Researcher: The target is a lipocalin-like domain-containing protein, or possibly one domain of it. The site is largely a face of beta strands, with neighbouring loops and a short helical stretch.

Target sequence: MDDLVDAWNLRDFTATRGDHTTQPLGDKPSGMLLYTAHGWMSALLTASPDTATGTSSAEADDGGKPRKTVKTVAYAGRWERTADGLVLHHVRYSHYAPWTGTTLQRAVRQNADELELTATGAGGYRLGMLWQRARA

Starting minibinder, 85 residues: MSEVEKLMEAFDFLFDEVLAENGIVYSEEEYEKKVKKFREFLEVLRDLGFDLNPNDLVMFMLLMLDDDEDVEILHKVIMKFKELQ

Folding the sequences together gives this model.
Amino acid sequence: MDDLVDAWNLRDFTATRGDHTTQPLGDKPSGMLLYTAHGWMSALLTASPDTATGTSSAEADDGGKPRKTVKTVAYAGRWERTADGLVLHHVRYSHYAPWTGTTLQRAVRQNADELELTATGAGGYRLGMLWQRARA
Amino acid sequence: MSEVEKLMEAFDFLFDEVLAENGIVYSEEEYEKKVKKFREFLEVLRDLGFDLNPNDLVMFMLLMLDDDEDVEILHKVIMKFKELQ
């Protein structure tokens, strides 16, 4: 039985290489990741409300007006585990249409209430997403 | 030389080709603004050690670039670069 089936709240998103770290969504990101037992997933990731970077083009550019939107990434589709312990997200729906039809691979590390999903590359980058099991 | 560094060397040529292929015409001011934005982003990728794997890059581009149209353009530049490799 796969313990990923639940709802998960986003706690952090980092990109690192060695000692170099960025937080693309700021220090207080929010969002939700859903996995269902029948192989469906949905992800919504939103930036901290106070981050000035990563804001959408719909923001007012006339200096001094409050922002009305925050940076958001959303996709949904199918999920499955591989024999070697990865999770695959098969993107069927996304706010960014060209992303549809791609597959995201994530390494999984978890305990009872925390889920870390990571992607790494040969050049040394690591994308880390920390999720916490949602409580009603 | 990393893949990102090679892309940075070829960037102006590939960007101009993608613009032409898609019928996109910028004013001189907007063109220079886009080139600066994209080159600064490529520097971030270089410093983080990204390979040019489009699946991971799309997520990072969507998070770091503030305009989804910019994400689409840069995505096309990267794919054109990969075709030449």

How does it sit?

Modeller: All structures and binding outcomes here are computer predictions, not measurements. The binder's third helix lies against target residues including Phe13, Pro24, Val73 and Trp99. Its second helix reaches target Arg17, and its fourth meets target Tyr96. Each mutant is built on and compared with the reference, the best design so far.

Researcher: What about L65M+D67S? In a binder loop, Leu65 hydrogen-bonds through its backbone to target Lys71, while Asp67 has no steady contact.

Modeller: Predicted affinity falls sharply, and no reliable pose emerges. Methionine has the same backbone groups, so the contacts don't explain the loss.

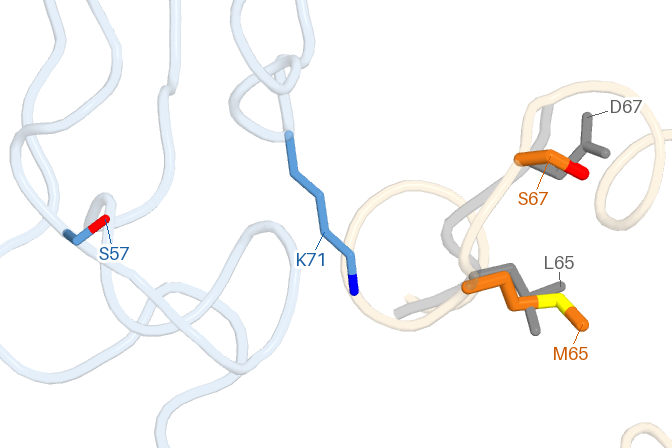
L65M and D67S near target Ser57 and Lys71, with old side chains gray, new ones orange and target residues blue. Throughout, dashed lines are the polar contacts of just the one model drawn; a bond that most other predictions lack is treated as absent in the text.

Researcher: L65M+V71T+E72N pairs that loop edit with two in the fourth helix, where binder Val71 touches target Tyr96, and Glu72 touches Tyr96 and Pro98.

Modeller: It underperforms badly in silico, with no dependable placement. Threonine may suit the aromatic ring less than valine does, but L65M, shared with the previous mutant, is also a suspect.

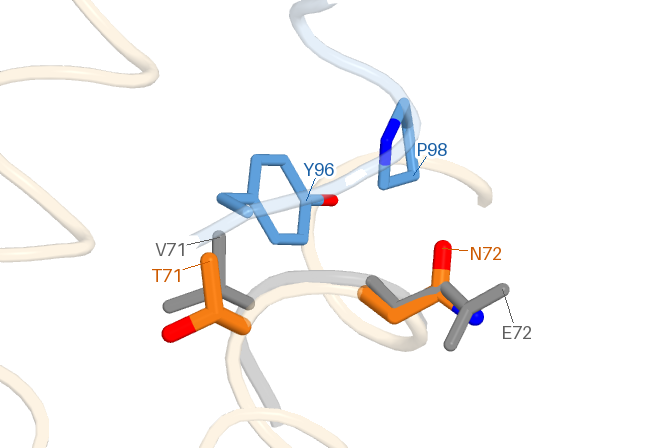
V71T and E72N beside target Tyr96 and Pro98.

Researcher: And N55Y+D66R? Binder Asn55, in the third helix, hydrogen-bonds to the backbone of target Thr103. Loop residue Asp66 rests against target Thr55.

Modeller: The pair is predicted to be very damaging, leaving the pose uncertain. Tyrosine may not reproduce the small amide's bond, and arginine could bring positive charge near target Lys71.

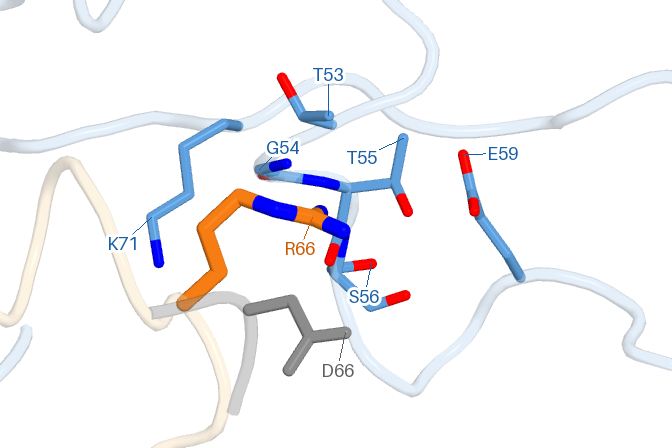
D66R overlaid on the reference pose, near target Thr55, Glu59 and Lys71.

Researcher: In L48M+D51S+L65V, the binder's second-helix Leu48 lies against target Ala15, Thr16 and His20. Loop residue Asp51 grazes target Gly121, Ala122 and Tyr125, and Leu65 bonds to Lys71.

Modeller: Predicted affinity drops steeply, without a trustworthy pose. Leucine's branched shape may fit better than flexible methionine, though the edits can't be separated.

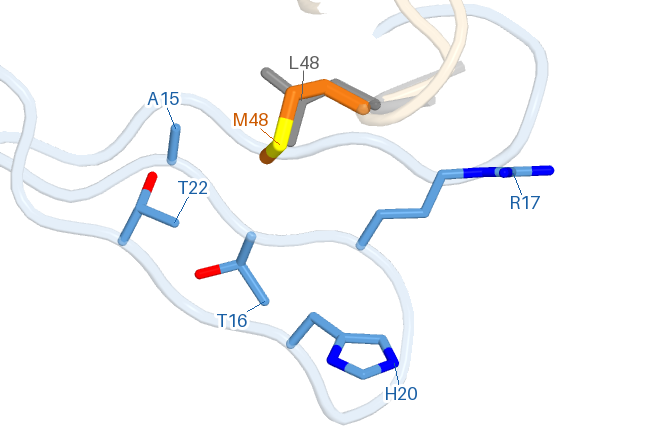
L48M beside target Ala15, Thr16 and His20.

Researcher: How about R46S+M59I+V71T? Binder Arg46, in the second helix, makes a backbone hydrogen bond to target Arg17. Third-helix Met59 contacts target Phe13 and Trp99, and Val71 contacts Tyr96.

Modeller: This mutant greatly underperforms in silico and finds no convincing position. Isoleucine branches close to the backbone and may not fit between the aromatic rings as methionine does.

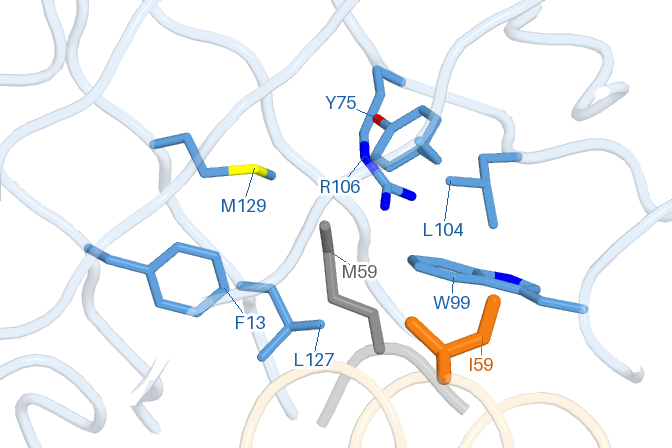
M59I overlaid on the reference pose, near target Phe13, Trp99 and Met129.

Researcher: F50W+V71H alters binder Phe50, a loop residue against target Tyr125 and Leu127, and Val71, against Tyr96. What happens?

Modeller: Severe damage is predicted, and the placement is unresolved. Both side chains become larger and gain polar nitrogen, which may disturb snug nonpolar contacts.

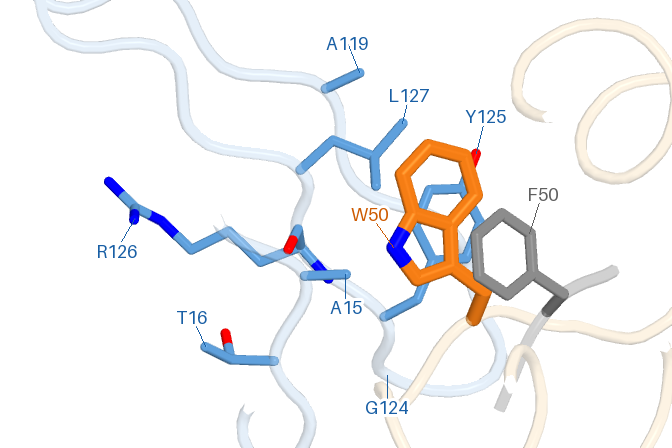
F50W overlaid on the reference pose, near target Tyr125 and Leu127.

Researcher: Consider D47L+F50L+D66F. Binder Asp47, in the second helix, bonds through its backbone to target Arg17. Phe50 meets Tyr125 and Leu127, and Asp66 meets Thr55.

Modeller: There is a large fall in predicted affinity, with no clear pose. Leucine may cover Tyr125 less well than phenylalanine, and losing two acids could matter near target Arg17 and Lys71.

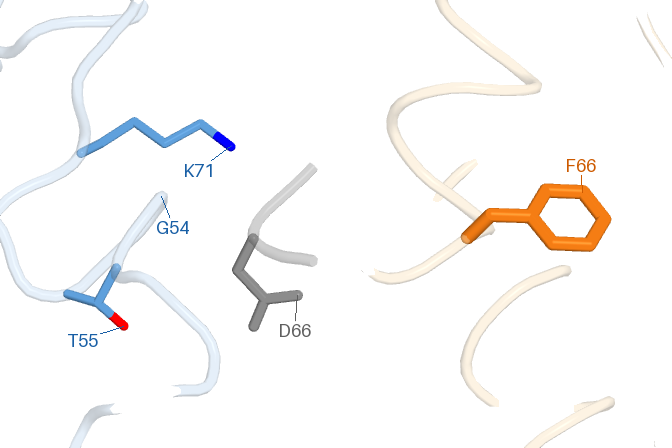
D66F overlaid on the reference pose, near target Thr55 and Lys71.

Researcher: What of F50L+D51W+V58K? Binder Phe50 sits against target Tyr125 and Leu127, Asp51 only brushes the target, and third-helix Val58 touches Tyr96 and Trp99.

Modeller: It is predicted to be highly damaging, and the binder can't be placed reliably. Burying lysine's charge against those rings is plausibly costly, although the other edits may contribute.

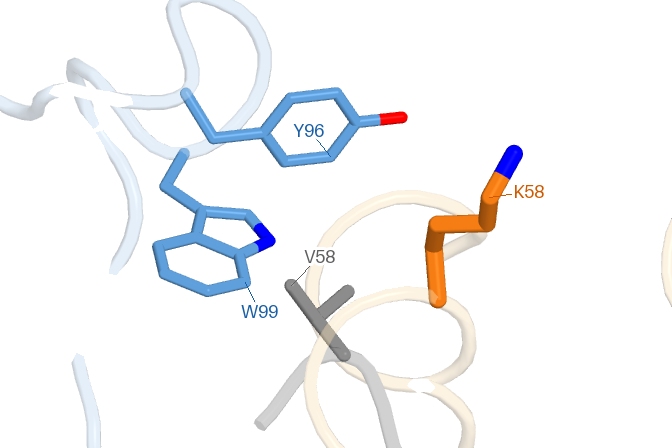
V58K beside target Tyr96 and Trp99.

Researcher: G49S+D66H changes two binder loops. Gly49 skims target Arg17, Gly123, Gly124 and Tyr125, while Asp66 touches Thr55.

Modeller: It underperforms in silico, though by less than the earlier mutants, and its pose is uncertain. Glycine may permit a turn that other residues resist, or the acid at position 66 may matter.

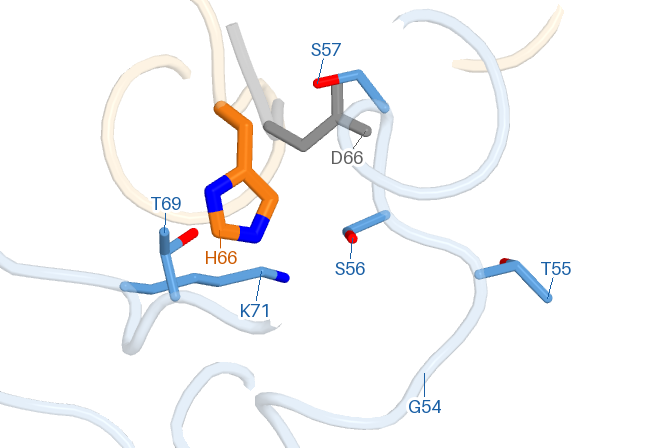
D66H near target Thr55, Ser56 and Lys71.

Researcher: And K33E+L63A? Binder Lys33, in the second helix, has no lasting contact. Third-helix Leu63 touches target Phe13, Pro24, Leu25 and Val73.

Modeller: Predicted affinity rises sharply, and this becomes the reference. Ala63 keeps Phe13 and Leu25, binder Met59 gains target Met129, and Glu33 still makes no steady contact. A smaller side chain may let the helix settle more closely, but the charge reversal could also help.

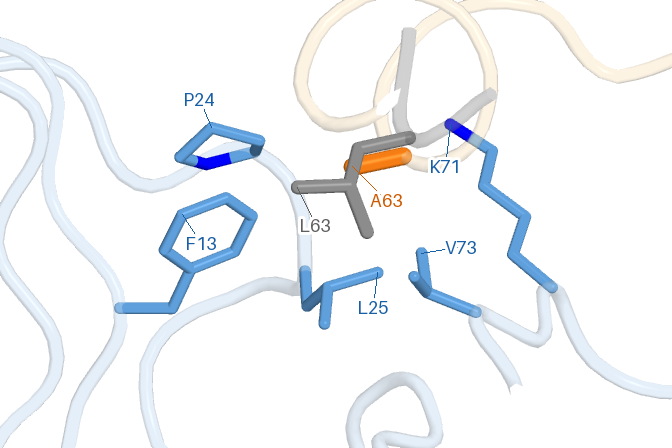
L63A among target Phe13, Pro24, Leu25 and Val73.

Researcher: On that reference, how does D56Q+F60V+H75Y do? In the binder's third helix, Asp56 forms a salt bridge with target Arg106 and both touches and hydrogen-bonds to Tyr125. Phe60 covers target Ala15, Thr22 and Pro24. Fourth-helix His75 hydrogen-bonds to target Tyr96.

Modeller: It underperforms heavily in silico, with no credible pose. Neutral glutamine can't form the salt bridge and valine offers less surface than phenylalanine, so either could be responsible, as could replacing the histidine.

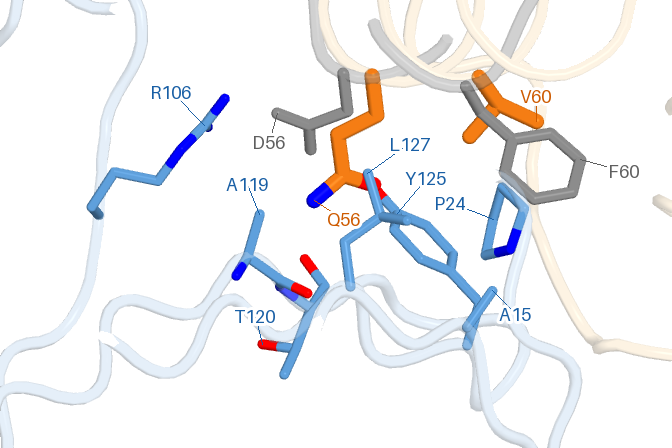
D56Q and F60V overlaid on the reference pose, near target Ala15, Pro24, Arg106 and Tyr125.

Researcher: Take L48D+F60H+H75F. Binder Leu48 now touches target Ala15, Thr16 and Thr22. Phe60 lies alongside on Ala15, Thr22 and Pro24, and His75 bonds to Tyr96.

Modeller: Predicted affinity plunges, and no placement is dependable. Aspartate and histidine probably make poor partners for a patch covered by nonpolar side chains, and phenylalanine lacks histidine's hydrogen-bonding groups.

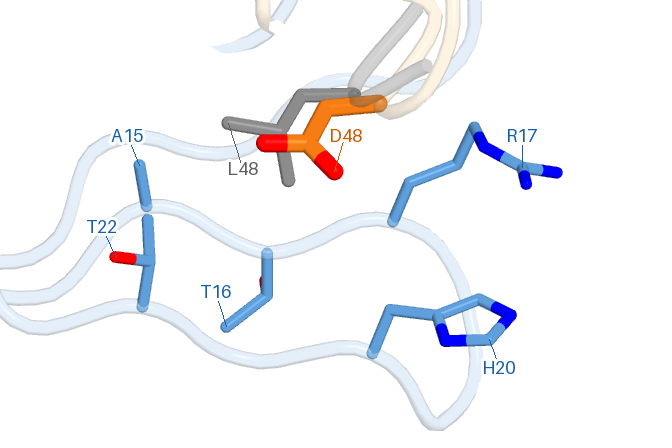
L48D overlaid on the reference pose, near target Ala15, Thr16 and Thr22.

Researcher: What about K6R+M59Q+D68L? Binder Lys6, in the first helix, has no steady contact. Met59 touches target Phe13, Val73, Trp99 and Met129, and fourth-helix Asp68 hydrogen-bonds to target His95.

Modeller: The combination is predicted to be very damaging, and its pose is unclear. Glutamine would put an amide in a hydrophobic pocket, while leucine can't keep the bond to His95. Both are plausible costs.

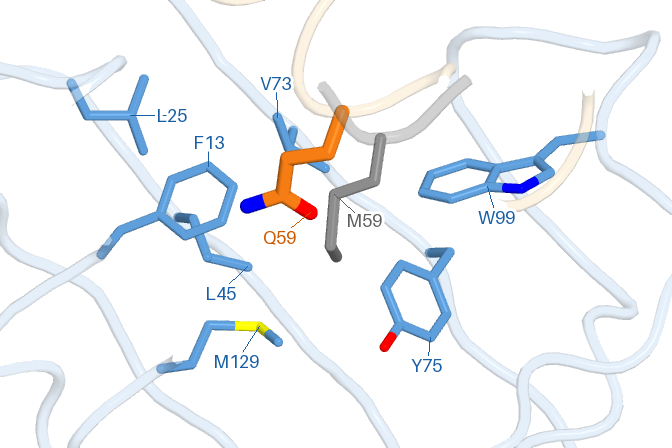
M59Q overlaid on the reference pose, near target Phe13, Val73, Trp99 and Met129.

Researcher: And R46V+D56E+M64Y? Binder Arg46 has no steady contact in this reference. Asp56 engages target Arg106 and Tyr125, and third-helix Met64 touches Pro24.

Modeller: This is predicted to be advantageous and becomes the reference. Glu56 keeps the salt bridge, trading Tyr125 for contact with target Leu104 and a hydrogen bond to the Gln105 backbone. Tyr64 retains Pro24. The backbones of Val46 and Tyr64 bond to target Arg17 and Lys71, respectively.

Binder Asn55 swaps its Thr103 bond for a backbone bond to Trp99 and contact with Thr102, and Ala63 picks up Pro24. Glutamate's extra reach with the same charge may help, but no edit is isolated.

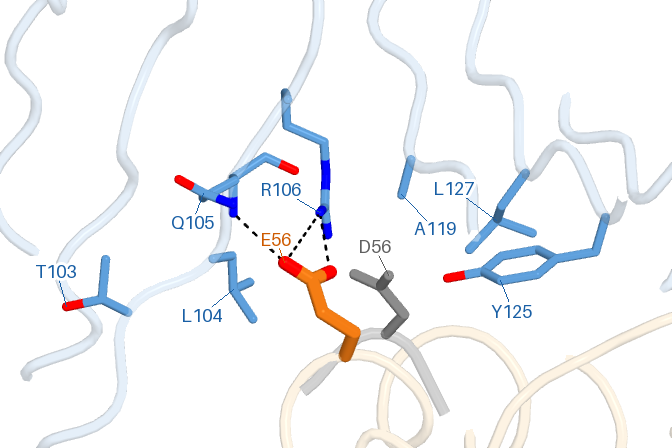
D56E near target Leu104, Gln105, Arg106 and Tyr125.

Researcher: How does G49A+E72N compare? Binder Gly49 still skims target Arg17 and Gly123 through Tyr125, and Glu72 touches Tyr96.

Modeller: Predicted affinity falls a long way, and the binder shifts. Asn72 still touches Tyr96, but Ala49 has no steady contact. Binder Val46 loses Arg17, and Leu48 leaves Ala15 and Thr16 for Tyr125. New contacts from binder Phe60 to Leu127 and Leu65 to Lys71 don't appear to compensate. Replacing glycine may reshape the turn.

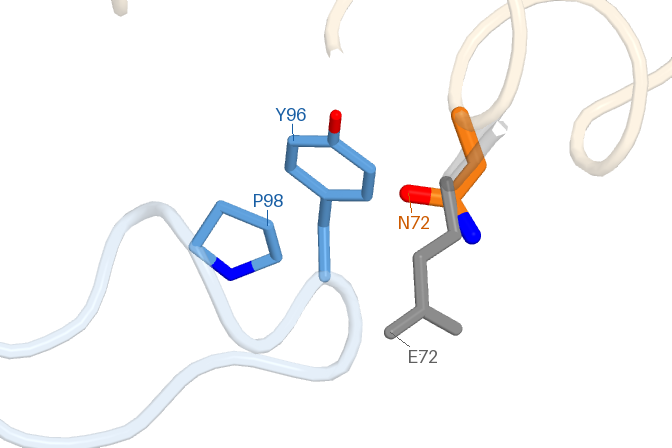
E72N beside target Tyr96 and Pro98.

Researcher: G49M+E72R puts longer side chains at those same binder positions, one by target Arg17 and the other against Tyr96.

Modeller: It substantially underperforms in silico. Met49 touches Arg17 and bonds to it through the backbone, but Val46 loses its own bond there, and Arg72 only grazes Tyr96. Binder Asn55 loses its Trp99 bond, and Glu56 exchanges Leu104 for Ala119. This fits a preference for glycine, though position 49 never changes alone.

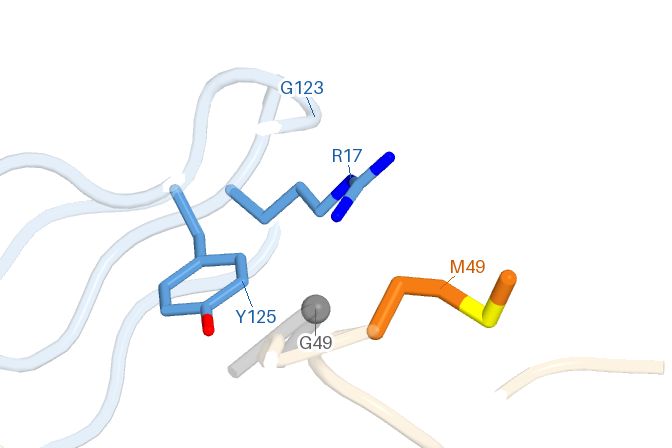
G49M near target Arg17, Gly123 and Tyr125.

Researcher: What about L48V+V71Y+E72K? Binder Leu48 spans target Ala15, Thr16, His20 and Thr22, while Val71 and Glu72 both contact Tyr96.

Modeller: Heavy damage is predicted, with no reliable pose. Valine may be too short for Leu48's patch, and a bulky ring plus a reversed charge may upset the contact with Tyr96.

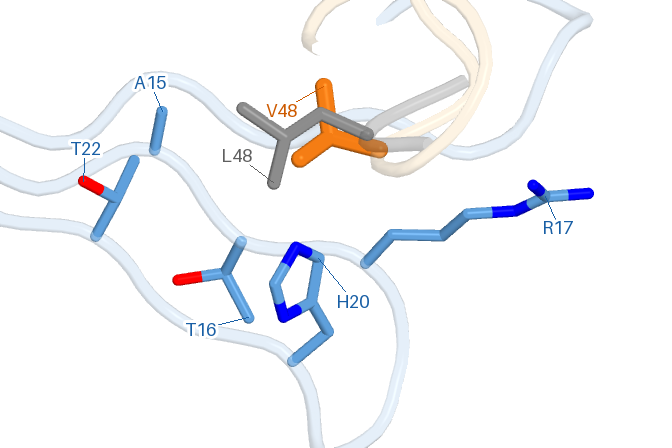
L48V overlaid on the reference pose, near target Ala15, Thr16, His20 and Thr22.

Researcher: And N55I+M59F? Binder Asn55 has its backbone bond to target Trp99 and touches Thr102. Met59 reaches target Phe13, Val73, Tyr75, Trp99, Leu127 and Met129.

Modeller: Predicted affinity drops markedly. Ile55 touches Thr102 and Leu104 without the Trp99 bond, and Phe59 misses Tyr75 and Leu127. Binder Glu56 loses Leu104 and Gln105, and Phe50 loses Ala15, although Leu48 gains a backbone bond to Tyr125 and Asp66 meets Lys71. A rigid ring may follow the pocket less well than methionine, and isoleucine may displace Glu56.

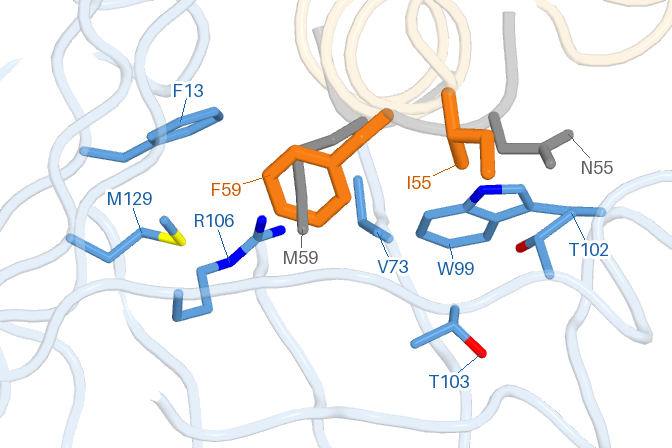
N55I and M59F near target Phe13, Trp99, Thr102 and Met129.

Researcher: Which design comes out best overall?

Modeller: The one carrying K33E+R46V+D56E+L63A+M64Y. It far outperforms the start in silico, and its interface is predicted with confidence.

Final sequence: MSEVEKLMEAFDFLFDEVLAENGIVYSEEEYEEKVKKFREFLEVLVDLGFDLNPNELVMFMLAYLDDDEDVEILHKVIMKFKELQ

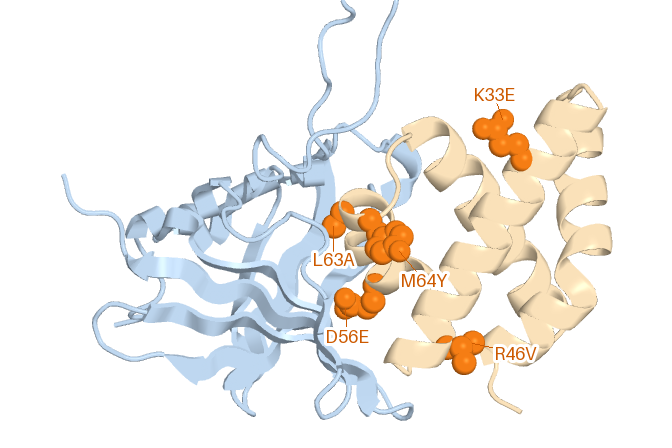
The final complex, with the target pale blue, the binder pale orange and side chains that differ from the start as orange spheres.

Researcher: So what does this target want from a binder?

Modeller: The predictions favor a hydrophobic third helix with polar anchors. On the binder, that means flexible Met59 in the pocket around target Phe13 and Trp99, Val58 and Leu62 against Tyr96 and Trp99, and Phe60, small Ala63 and Tyr64 around Pro24. Position 56 appears to need an acid facing target Arg106, with glutamate in the best design and Asn55 beside it.

On one flank, the predictions favor binder Leu48 and Phe50 near target Ala15, with Gly49 between them and backbone bonds from positions 46 and 47 to Arg17. On the other, they favor binder Val71, Glu72 and His75 against target Tyr96, and Asp68 bonded to His95.

They argue against polar or charged replacements at binder positions 48 and 58 through 60, reshaping Met59, adding a side chain at 49, and replacing Leu65 or Asp66. Every mutant combines edits, so these preferences for individual positions remain inferences.